# Editing a minibinder against a bacterial N-acetyltransferase domain

Our target is a bacterial N-acetyltransferase domain-containing protein.

Target sequence: MADLSKVLYASEPTLDVAEFRRVLVESGLGETRPIDDEARLKTMLDNANLVLTARLDREGKPLVGVARGVTDFSWVCYISELAVSASAQGLGIGKGLMDEAQRQLGPSVAISLISMPDAVGFYERIGMMRMPDAFWLSRKR

Starting binder sequence: MVSEKKAYRVLNAIAKLNSFEDEIEEWAKELAKKYGGLSKEEFAKKASEELLKRYPDLGGGIFKNILDFLSMSDEELEEYLEETFN

Predicted complex (target, then binder):
């Protein structure tokens, strides 16, 4: 029988970089993240002030999802990663992480993100609107 | 063999976990009717292929999720959903 343990959502500002890296890889989001640069991943975690986890409620409390964002807790939050390990996808965990983000941020804070093309439907189903006037300045490295 | 009633129940659970739209219920009935009567593995394969065409964000693990839910009793599945939404 597959592990269908209850999912625990929490804020983990001290999330271990190895666990973060693993979920990025397992979710497929690692294809576009610096998974081979541990110092850079650590910097990303250290400078994010919204780091939410989804863990299975069983021995070891294995991490299966992460939402990492930067926010002022007053007006805006940018979520840079919403990652769910492939083995745990399709169980509502992405929505659970977004619900937890909304709970922690409150109704006065807008959430923005840039979706992977194949995830646009997910964000629309949970009630997010496309924003046609958004701009992105690409990083050089 | 997966009964049409069990197929619908499992697909509806997947829909609840991942969607709030009324068309999901009608779609789940259509798939349950179309693929009911297959083995668990064949149903999970066909249903997951249809789900991923429409909802690519569900991920490739949906095949395993369907198999797992088909292996639960109706009571076990209900309990899982109640724990998930509480």
């Amino acid at each position: 029988m597959a592990d269908l343990s209850k999912v625990l959502y929490a804020s983990e500002p001290t999330l271990d970089v190895a666990e973060f890296r693993r979920v990025l890889v397992e979710s497929g989001l690692g294809e576009t993240r610096p998974i081979d640069d541990e110092a850079r991943l650590k910097t990303m975690l250290d400078n994010a002030n919204l780091v939410l986890t989804a863990r299975l409620d069983r021995e070891g409390k294995p991490l299966v999802g992460v939402a990492r964002g930067v926010t002022d807790f007053s007006w805006v939050c940018y979520i840079s990663e919403l990652a769910v390990s492939a083995s745990a996808q399709g169980l509502g965990i992405g929505k659970g992480l977004m619900d937890e983000a909304q709970r922690q941020l409150g109704p006065s804070v807008a959430i923005s993100l840039i979706s992977m093309p194949d995830a646009v439907g997910f964000y629309e189903r949970i009630g997010m609107m496309r924003m046609p006037d958004a701009f992105w300045l690409s990083r050089k490295r | 063999m997966v009964s049409e009633k069990k197929a619908y129940r499992v697909l509806n659970a997947i829909a609840k976990l991942n969607s709030f739209e009324d068309e999901i219920e009608e779609w789940a009935k259509e798939l349950a009717k179309k693929y009911g009567g297959l083995s668990k593995e064949e149903f999970a394969k066909k249903a997951s292929e249809e789900l991923l065409k429409r909802y690519p964000d569900l991920g490739g693990g949906i095949f395993k999720n369907i198999l797992d839910f088909l292996s639960m009793s109706d009571e076990e599945l209900e309990e899982y959903l109640e724990e998930t939404f509480n």

Every structure and outcome we discuss is a computer prediction, not a measurement.

## Trial 1: N65L and Y80L

We begin by putting two leucines into the binder, at N65 in helix 4 and Y80 in helix 5. The starting design has no reliable placement on the target, so we cannot say what either residue touches.

The pair comes out about level in the prediction. The placement is still uncertain, and the starting design remains our incumbent, the best so far.

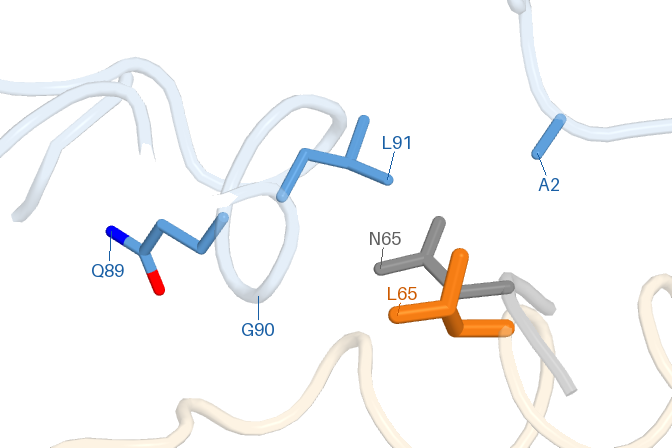
Binder edit N65L, with the old side chain in gray, the new one in orange, and target residues A2, Q89, G90 and L91 in blue. In every panel, a dashed line is a polar contact in that particular model; the text goes by what most predictions agree on, which may be fewer bonds.

## Trial 2: N65E

Now take binder N65 alone, its contacts still unknown, and swap its neutral amide for a longer, negatively charged glutamate.

In the prediction, this one comes out behind. Neither design settles into a trustworthy position, so contacts cannot tell us why. We keep the asparagine.

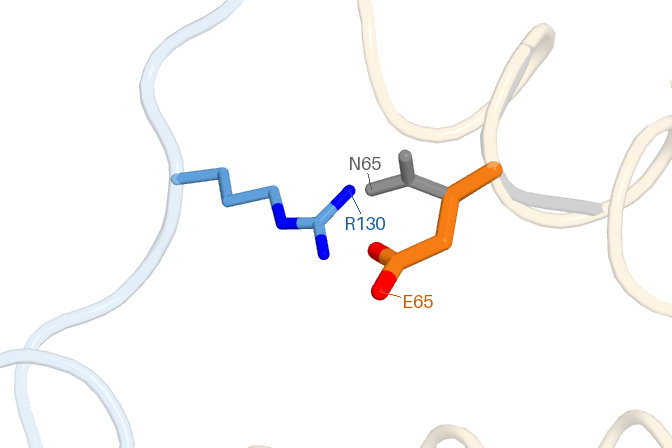
N65E with target R130, the old binder laid onto the new pose.

## Trial 3: M72A

Binder M72 sits in the loop between helices 4 and 5, with no partner we can assign. The edit trims its long, flexible side chain to a methyl group.

Alanine comes out ahead in the prediction and gives us a new incumbent. The binder now has a definite placement, with A72 resting against target L4. Perhaps the smaller side chain lets this loop approach the target's N-terminal stretch more easily.

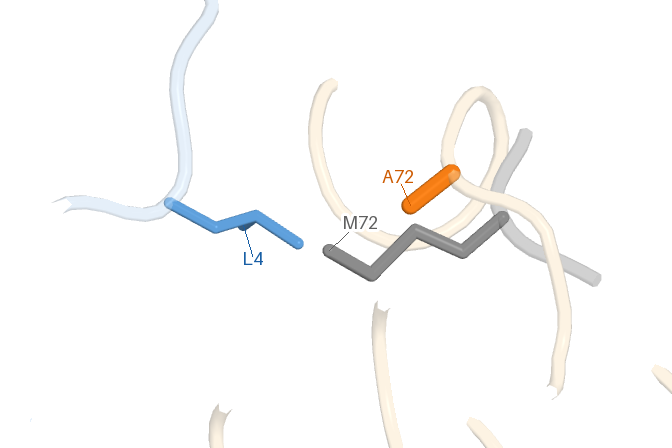
M72A beside target L4.

## Trial 4: L70V

Nearby, in helix 4, binder L70 makes no consistent contact with the target. What happens if we shorten it to valine?

The prediction puts the variant ahead, so V70 joins A72 in the incumbent. Valine has no regular partner on the target either. The gain may come from how the binder's own helices fit together, but the interface contacts do not explain it.

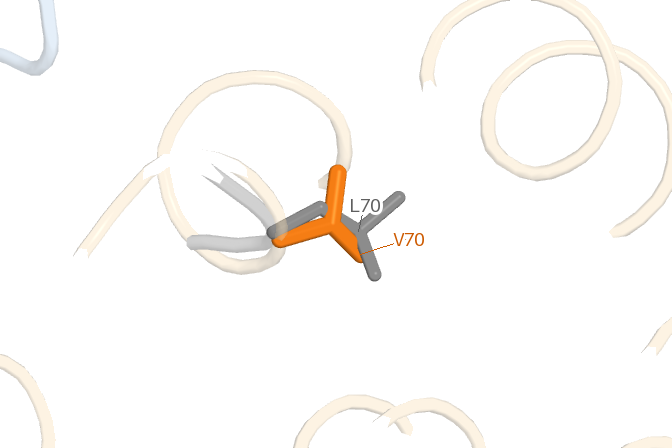
L70V, with no target residue close enough to draw.

## Trial 5: F85Y

Binder F85, near the end of helix 5, also lacks a steady target contact. Tyrosine adds a single hydroxyl to its ring.

The design comes out far behind in the prediction. Y85 stays out of the interface too, so any explanation is indirect: the polar group may be poorly accommodated within the binder's fold.

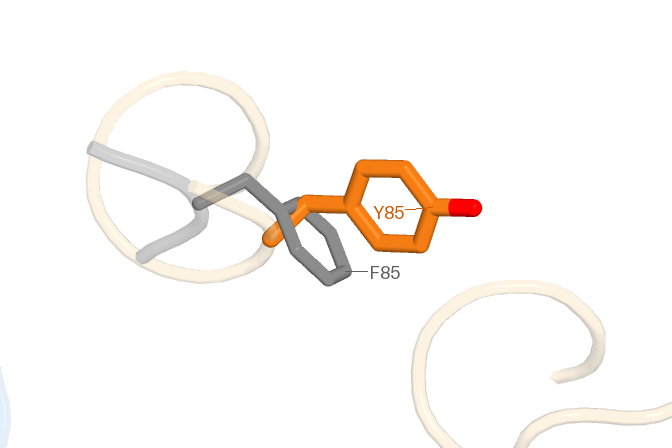
F85Y, with no target residue near enough to appear.

## Trial 6: F20I

Over in helix 2, binder F20 lies against target R125. We replace the ring with isoleucine, still hydrophobic but branched.

Isoleucine ends up behind in the prediction. It still touches R125, so the difference probably lies in the kind of contact. An aromatic face can interact favorably with arginine's flat, positive guanidinium group in a way that an aliphatic chain cannot.

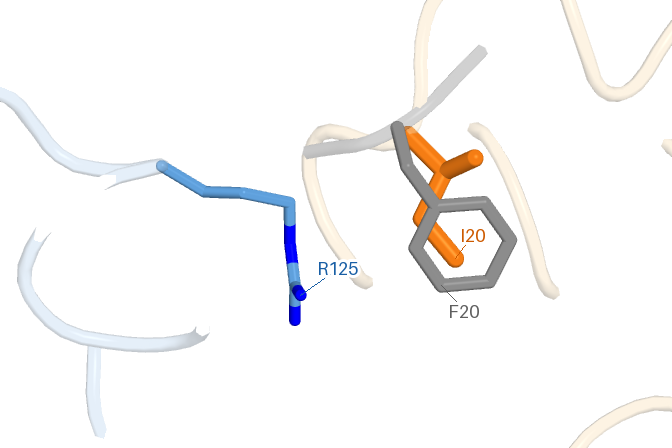
F20I beside target R125.

## Trial 7: L58M

Binder L58, in the loop before helix 4, shares a backbone-to-backbone hydrogen bond with target G90. The edit makes it methionine, similar in size but unbranched.

The prediction leaves this variant far behind. M58 still lies against G90, but the hydrogen bond is gone. We can infer that leucine's shape helps hold the main chain where that bond can form.

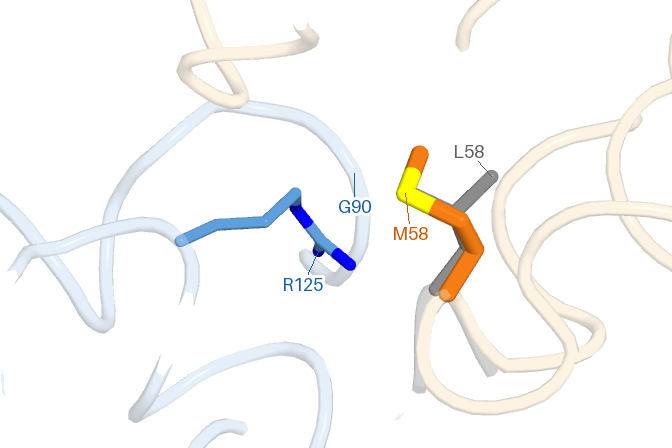
L58M with target G90 and R125.

## Trial 8: E23W

Back in helix 2, binder E23 just grazes target R125. Here we trade its negative charge for tryptophan's large ring system.

That trade comes out behind in the prediction. The tryptophan finds no lasting contact with the target. Glutamate may offer the arginine some electrostatic attraction even from the edge of the interface.

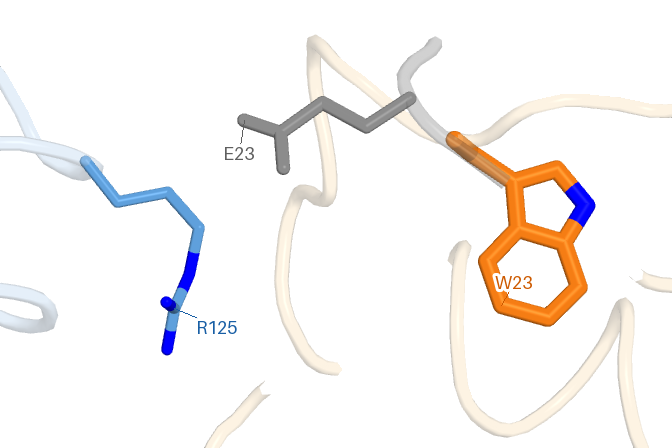
E23W shown with target R125.

## Trial 9: L58P

Return to binder L58 and its main-chain hydrogen bond with target G90. This time the replacement is proline.

It falls far behind in the prediction, and the binder can no longer be placed with confidence. Proline has no amide hydrogen to donate and restricts the backbone's angles. As with methionine, the likely trouble is a disturbed pairing with G90.

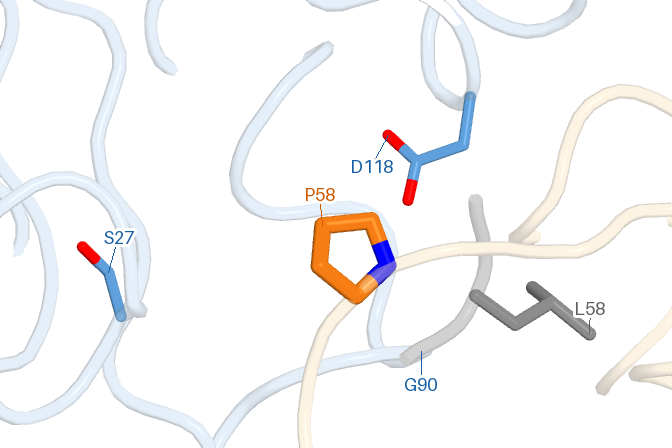
L58P laid onto the earlier design's pose, with target S27, G90 and D118.

## Trial 10: Y55F

In the same loop, binder Y55 makes glancing contact with target R125. Phenylalanine keeps the ring and removes the hydroxyl.

The predicted result is behind the incumbent. F55 brushes R125 much as tyrosine does, so the contacts offer no clear reason. The hydroxyl might help organize the loop.

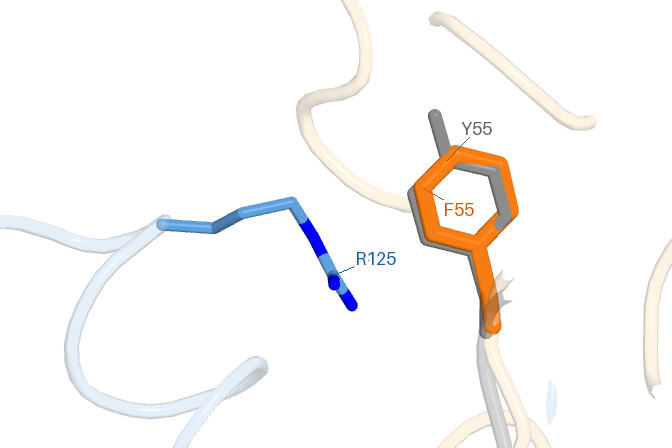
Y55F alongside target R125.

## Trial 11: L17I

Now to helix 1, where binder L17 nestles against target L91. Isoleucine has the same atoms, with the branch moved closer to the backbone.

This design comes out far behind in the prediction and loses its defined position on the target. Hydrophobicity alone is apparently not enough. The contact may need leucine's shape, or the helix may tolerate the shifted branch poorly.

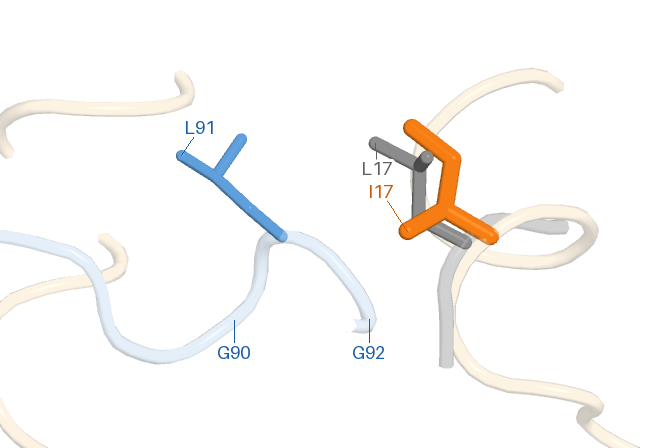
L17I with target G90, L91 and G92.

## Trial 12: N18P

Next door, binder N18 sits against target G90 and hydrogen-bonds to its backbone, while its own backbone bonds to target R125. The edit puts proline here.

In the prediction, proline lands far behind, with no dependable placement. It removes the side-chain amide and tends to distort helices, so it could undo the links to both target residues at once.

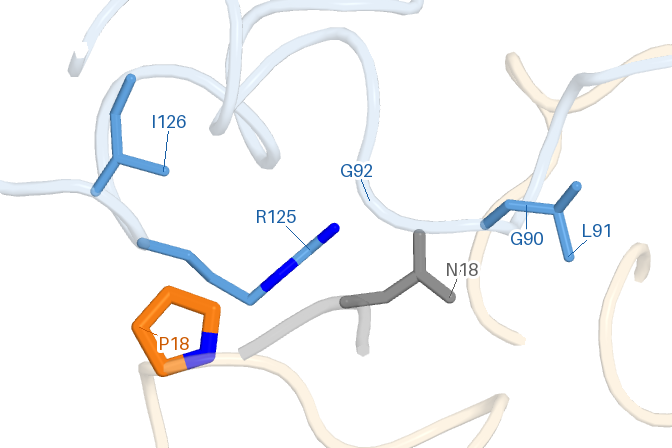
N18P laid onto the earlier design's pose, with target G90, L91, G92, R125 and I126.

## Trial 13: L17A

Consider binder L17 again, the partner of target L91. What about alanine, which is small and well suited to a helix?

Alanine comes out far behind in the prediction, and the binder's position becomes uncertain. Favoring a helix is evidently not sufficient. Together with isoleucine, this suggests that the site needs leucine's reach and shape.

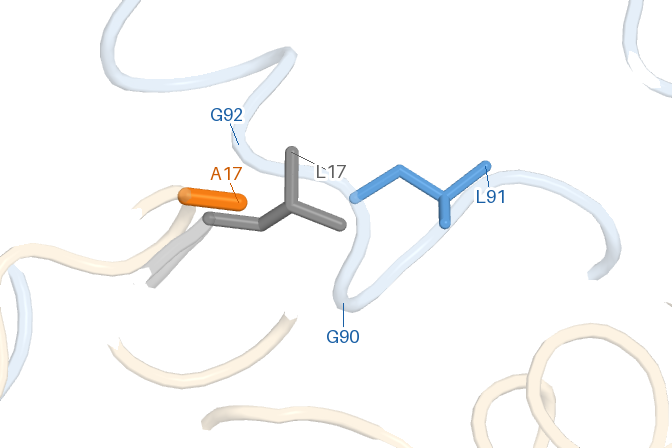
L17A shown with target G90, L91 and G92.

## Trial 14: D57N

Binder loop residue D57 leans on target F122 and forms a salt bridge with target R125. Asparagine is nearly the same shape, but neutral.

The prediction places it far behind, and no clear arrangement of the complex remains. Since the size hardly changes, the negative charge facing R125 is probably what matters.

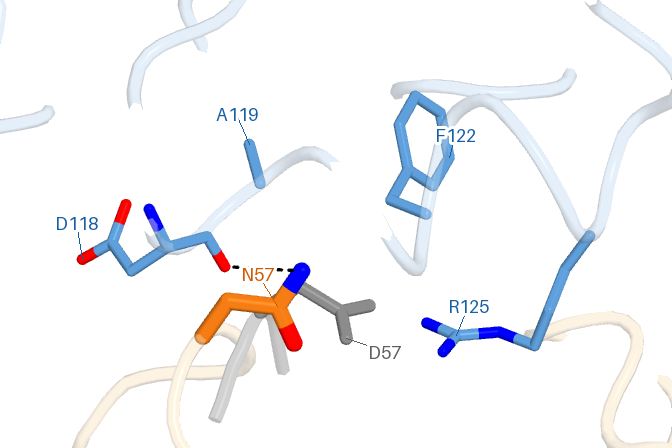
D57N with target D118, A119, F122 and R125.

## Trial 15: E23F and Y80N

Here two binder edits arrive together. E23, which skims target R125, becomes phenylalanine, and Y80, which rests on target L4, becomes asparagine.

Together they come out far behind in the prediction, without a reliable placement. One removes a charge near an arginine and the other takes a broad ring away from a leucine. Either could hurt, and we cannot divide the blame.

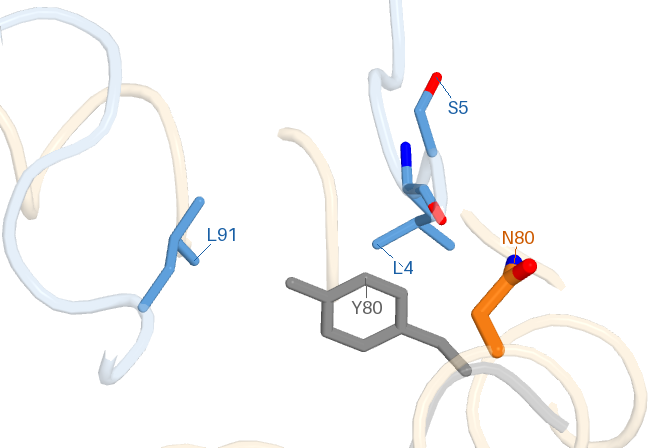
Y80N with target L4, S5 and L91.

## Trial 16: G60P and I62V

At the start of helix 4, binder G60 lightly touches target Q89, and binder I62 sits against target G90. The glycine becomes proline and the isoleucine becomes valine.

This pair comes out ahead in the prediction, and both edits enter the incumbent. P60 still only brushes Q89, and V62 still meets G90. The new contacts appear elsewhere. Binder D57 gains a backbone-to-backbone hydrogen bond with target D118, the backbone of binder G61 bonds to target Q89, and binder K64 settles against target S87.

Proline often suits the first turn of a helix, and it may steady this one along with the preceding loop. The smaller valine may allow a closer fit. Neither is tested alone, so the credit belongs to the pair.

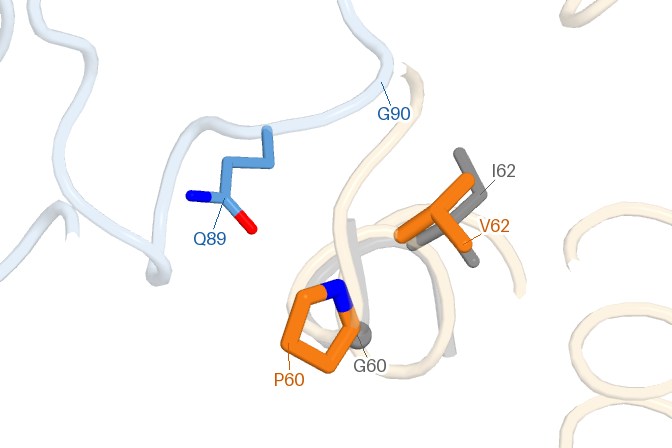
G60P and I62V with target Q89 and G90.

## Trial 17: A72L

In this incumbent, binder A72 has only faint contact with target A2 and L4. We enlarge it to leucine.

Leucine comes out behind in the prediction, even though it packs against target L4 and binder D68 picks up a contact there too. Added contact, then, need not mean a better design. Alanine has now outdone both methionine and leucine, which suggests that this loop prefers a small side chain.

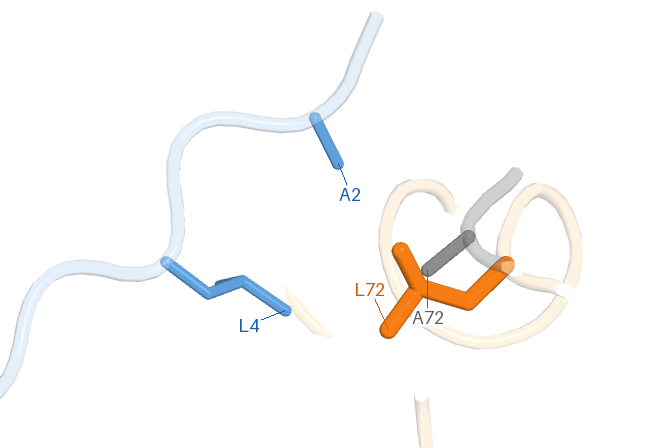
A72L beside target A2 and L4.

## Trial 18: L17I

With P60 and V62 in place, binder L17 still lies against target L91. How does isoleucine fare in this background?

Once again it is far behind in the prediction, but now we have a pose to inspect. I17 keeps the contact with L91, while the binder's loop suffers: P56 loses its packing against target D118, D57 its backbone bond to D118, and L58 its backbone bond to target G90. The altered branching plausibly shifts how the whole binder sits.

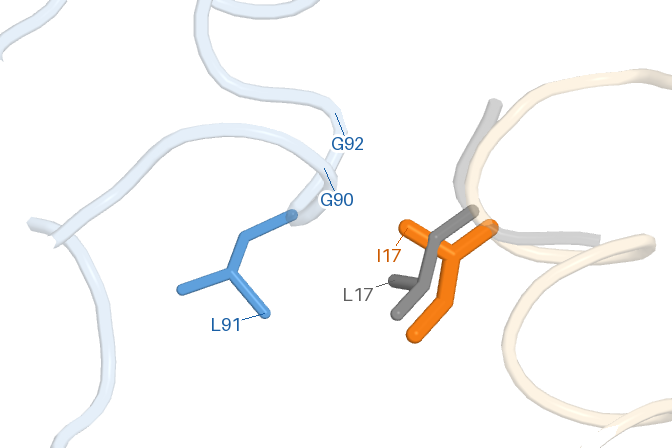
L17I alongside target G90, L91 and G92.

## Trial 19: Y80L

Binder Y80, in helix 5, presses against target L4. We change it to leucine, this time with no accompanying edit.

The variant comes out far behind in the prediction. L80 only grazes target L4 and S5, and binder K64 loses its contact with target S87. Tyrosine's long, flat side chain seems to span a gap that leucine cannot. The level result in trial 1 is compatible with this, since that trial includes another edit and has no settled interface to lose.

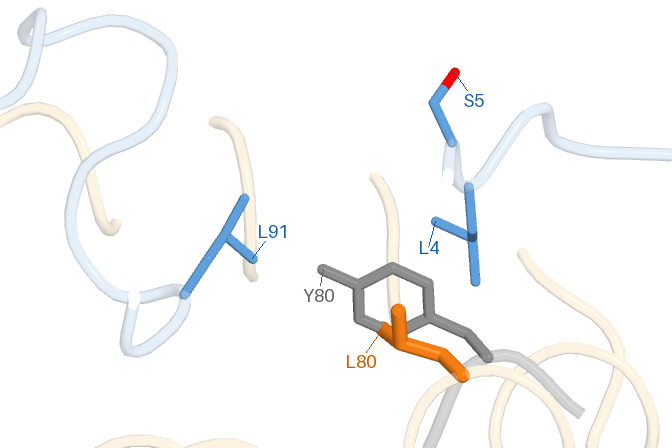
Y80L with target L4, S5 and L91.

## What this target wants from a binder

The best design is the incumbent from trial 16, carrying G60P, I62V, L70V and M72A. It comes out far ahead of the start in the prediction, with a confidently modelled interface.

Final binder sequence: MVSEKKAYRVLNAIAKLNSFEDEIEEWAKELAKKYGGLSKEEFAKKASEELLKRYPDLGPGVFKNILDFVSASDEELEEYLEETFN

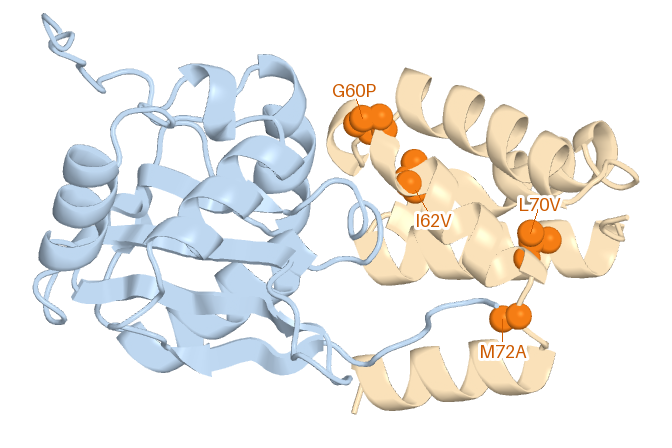
The whole final complex, with the target pale blue, the binder pale orange, and side chains that differ from the start as orange spheres.

So what do the predictions favor? Along the target loop from S87 to L91, they favor hydrogen bonds to the backbone beside closely fitted hydrophobic groups. Binder N18 and the main chain of L58 bond to target G90, which binder V62 also touches. Binder N65 bonds to the backbone of target S87 and Q89, supported by binder G61 and K64. Binder L17 and F69 cover target L91. Leucine is preferred at both 17 and 58, where even similar side chains fall far behind.

Around target R125, the predictions favor negative charge and an aromatic ring. Binder D57 supplies the salt bridge and meets target F122, while binder F20 lies against the arginine. Binder P56 and the backbone of D57 engage target D118. At the rim, binder E23 and Y55 do better than the replacements tried.

At the target's N terminus, binder F69 and Y80 place their rings against target L4, and binder D68 meets target A2. Of those binder residues only Y80 is tested, and it is preferred over leucine. The nearby binder position 72 does best with a small alanine.

Finally, the predictions favor keeping the binder's P60 and V62 together, along with V70 and F85 away from the interface. They argue against proline at the hydrogen-bonding positions 18 and 58, against neutralizing D57, and against adding bulk merely to gain contact.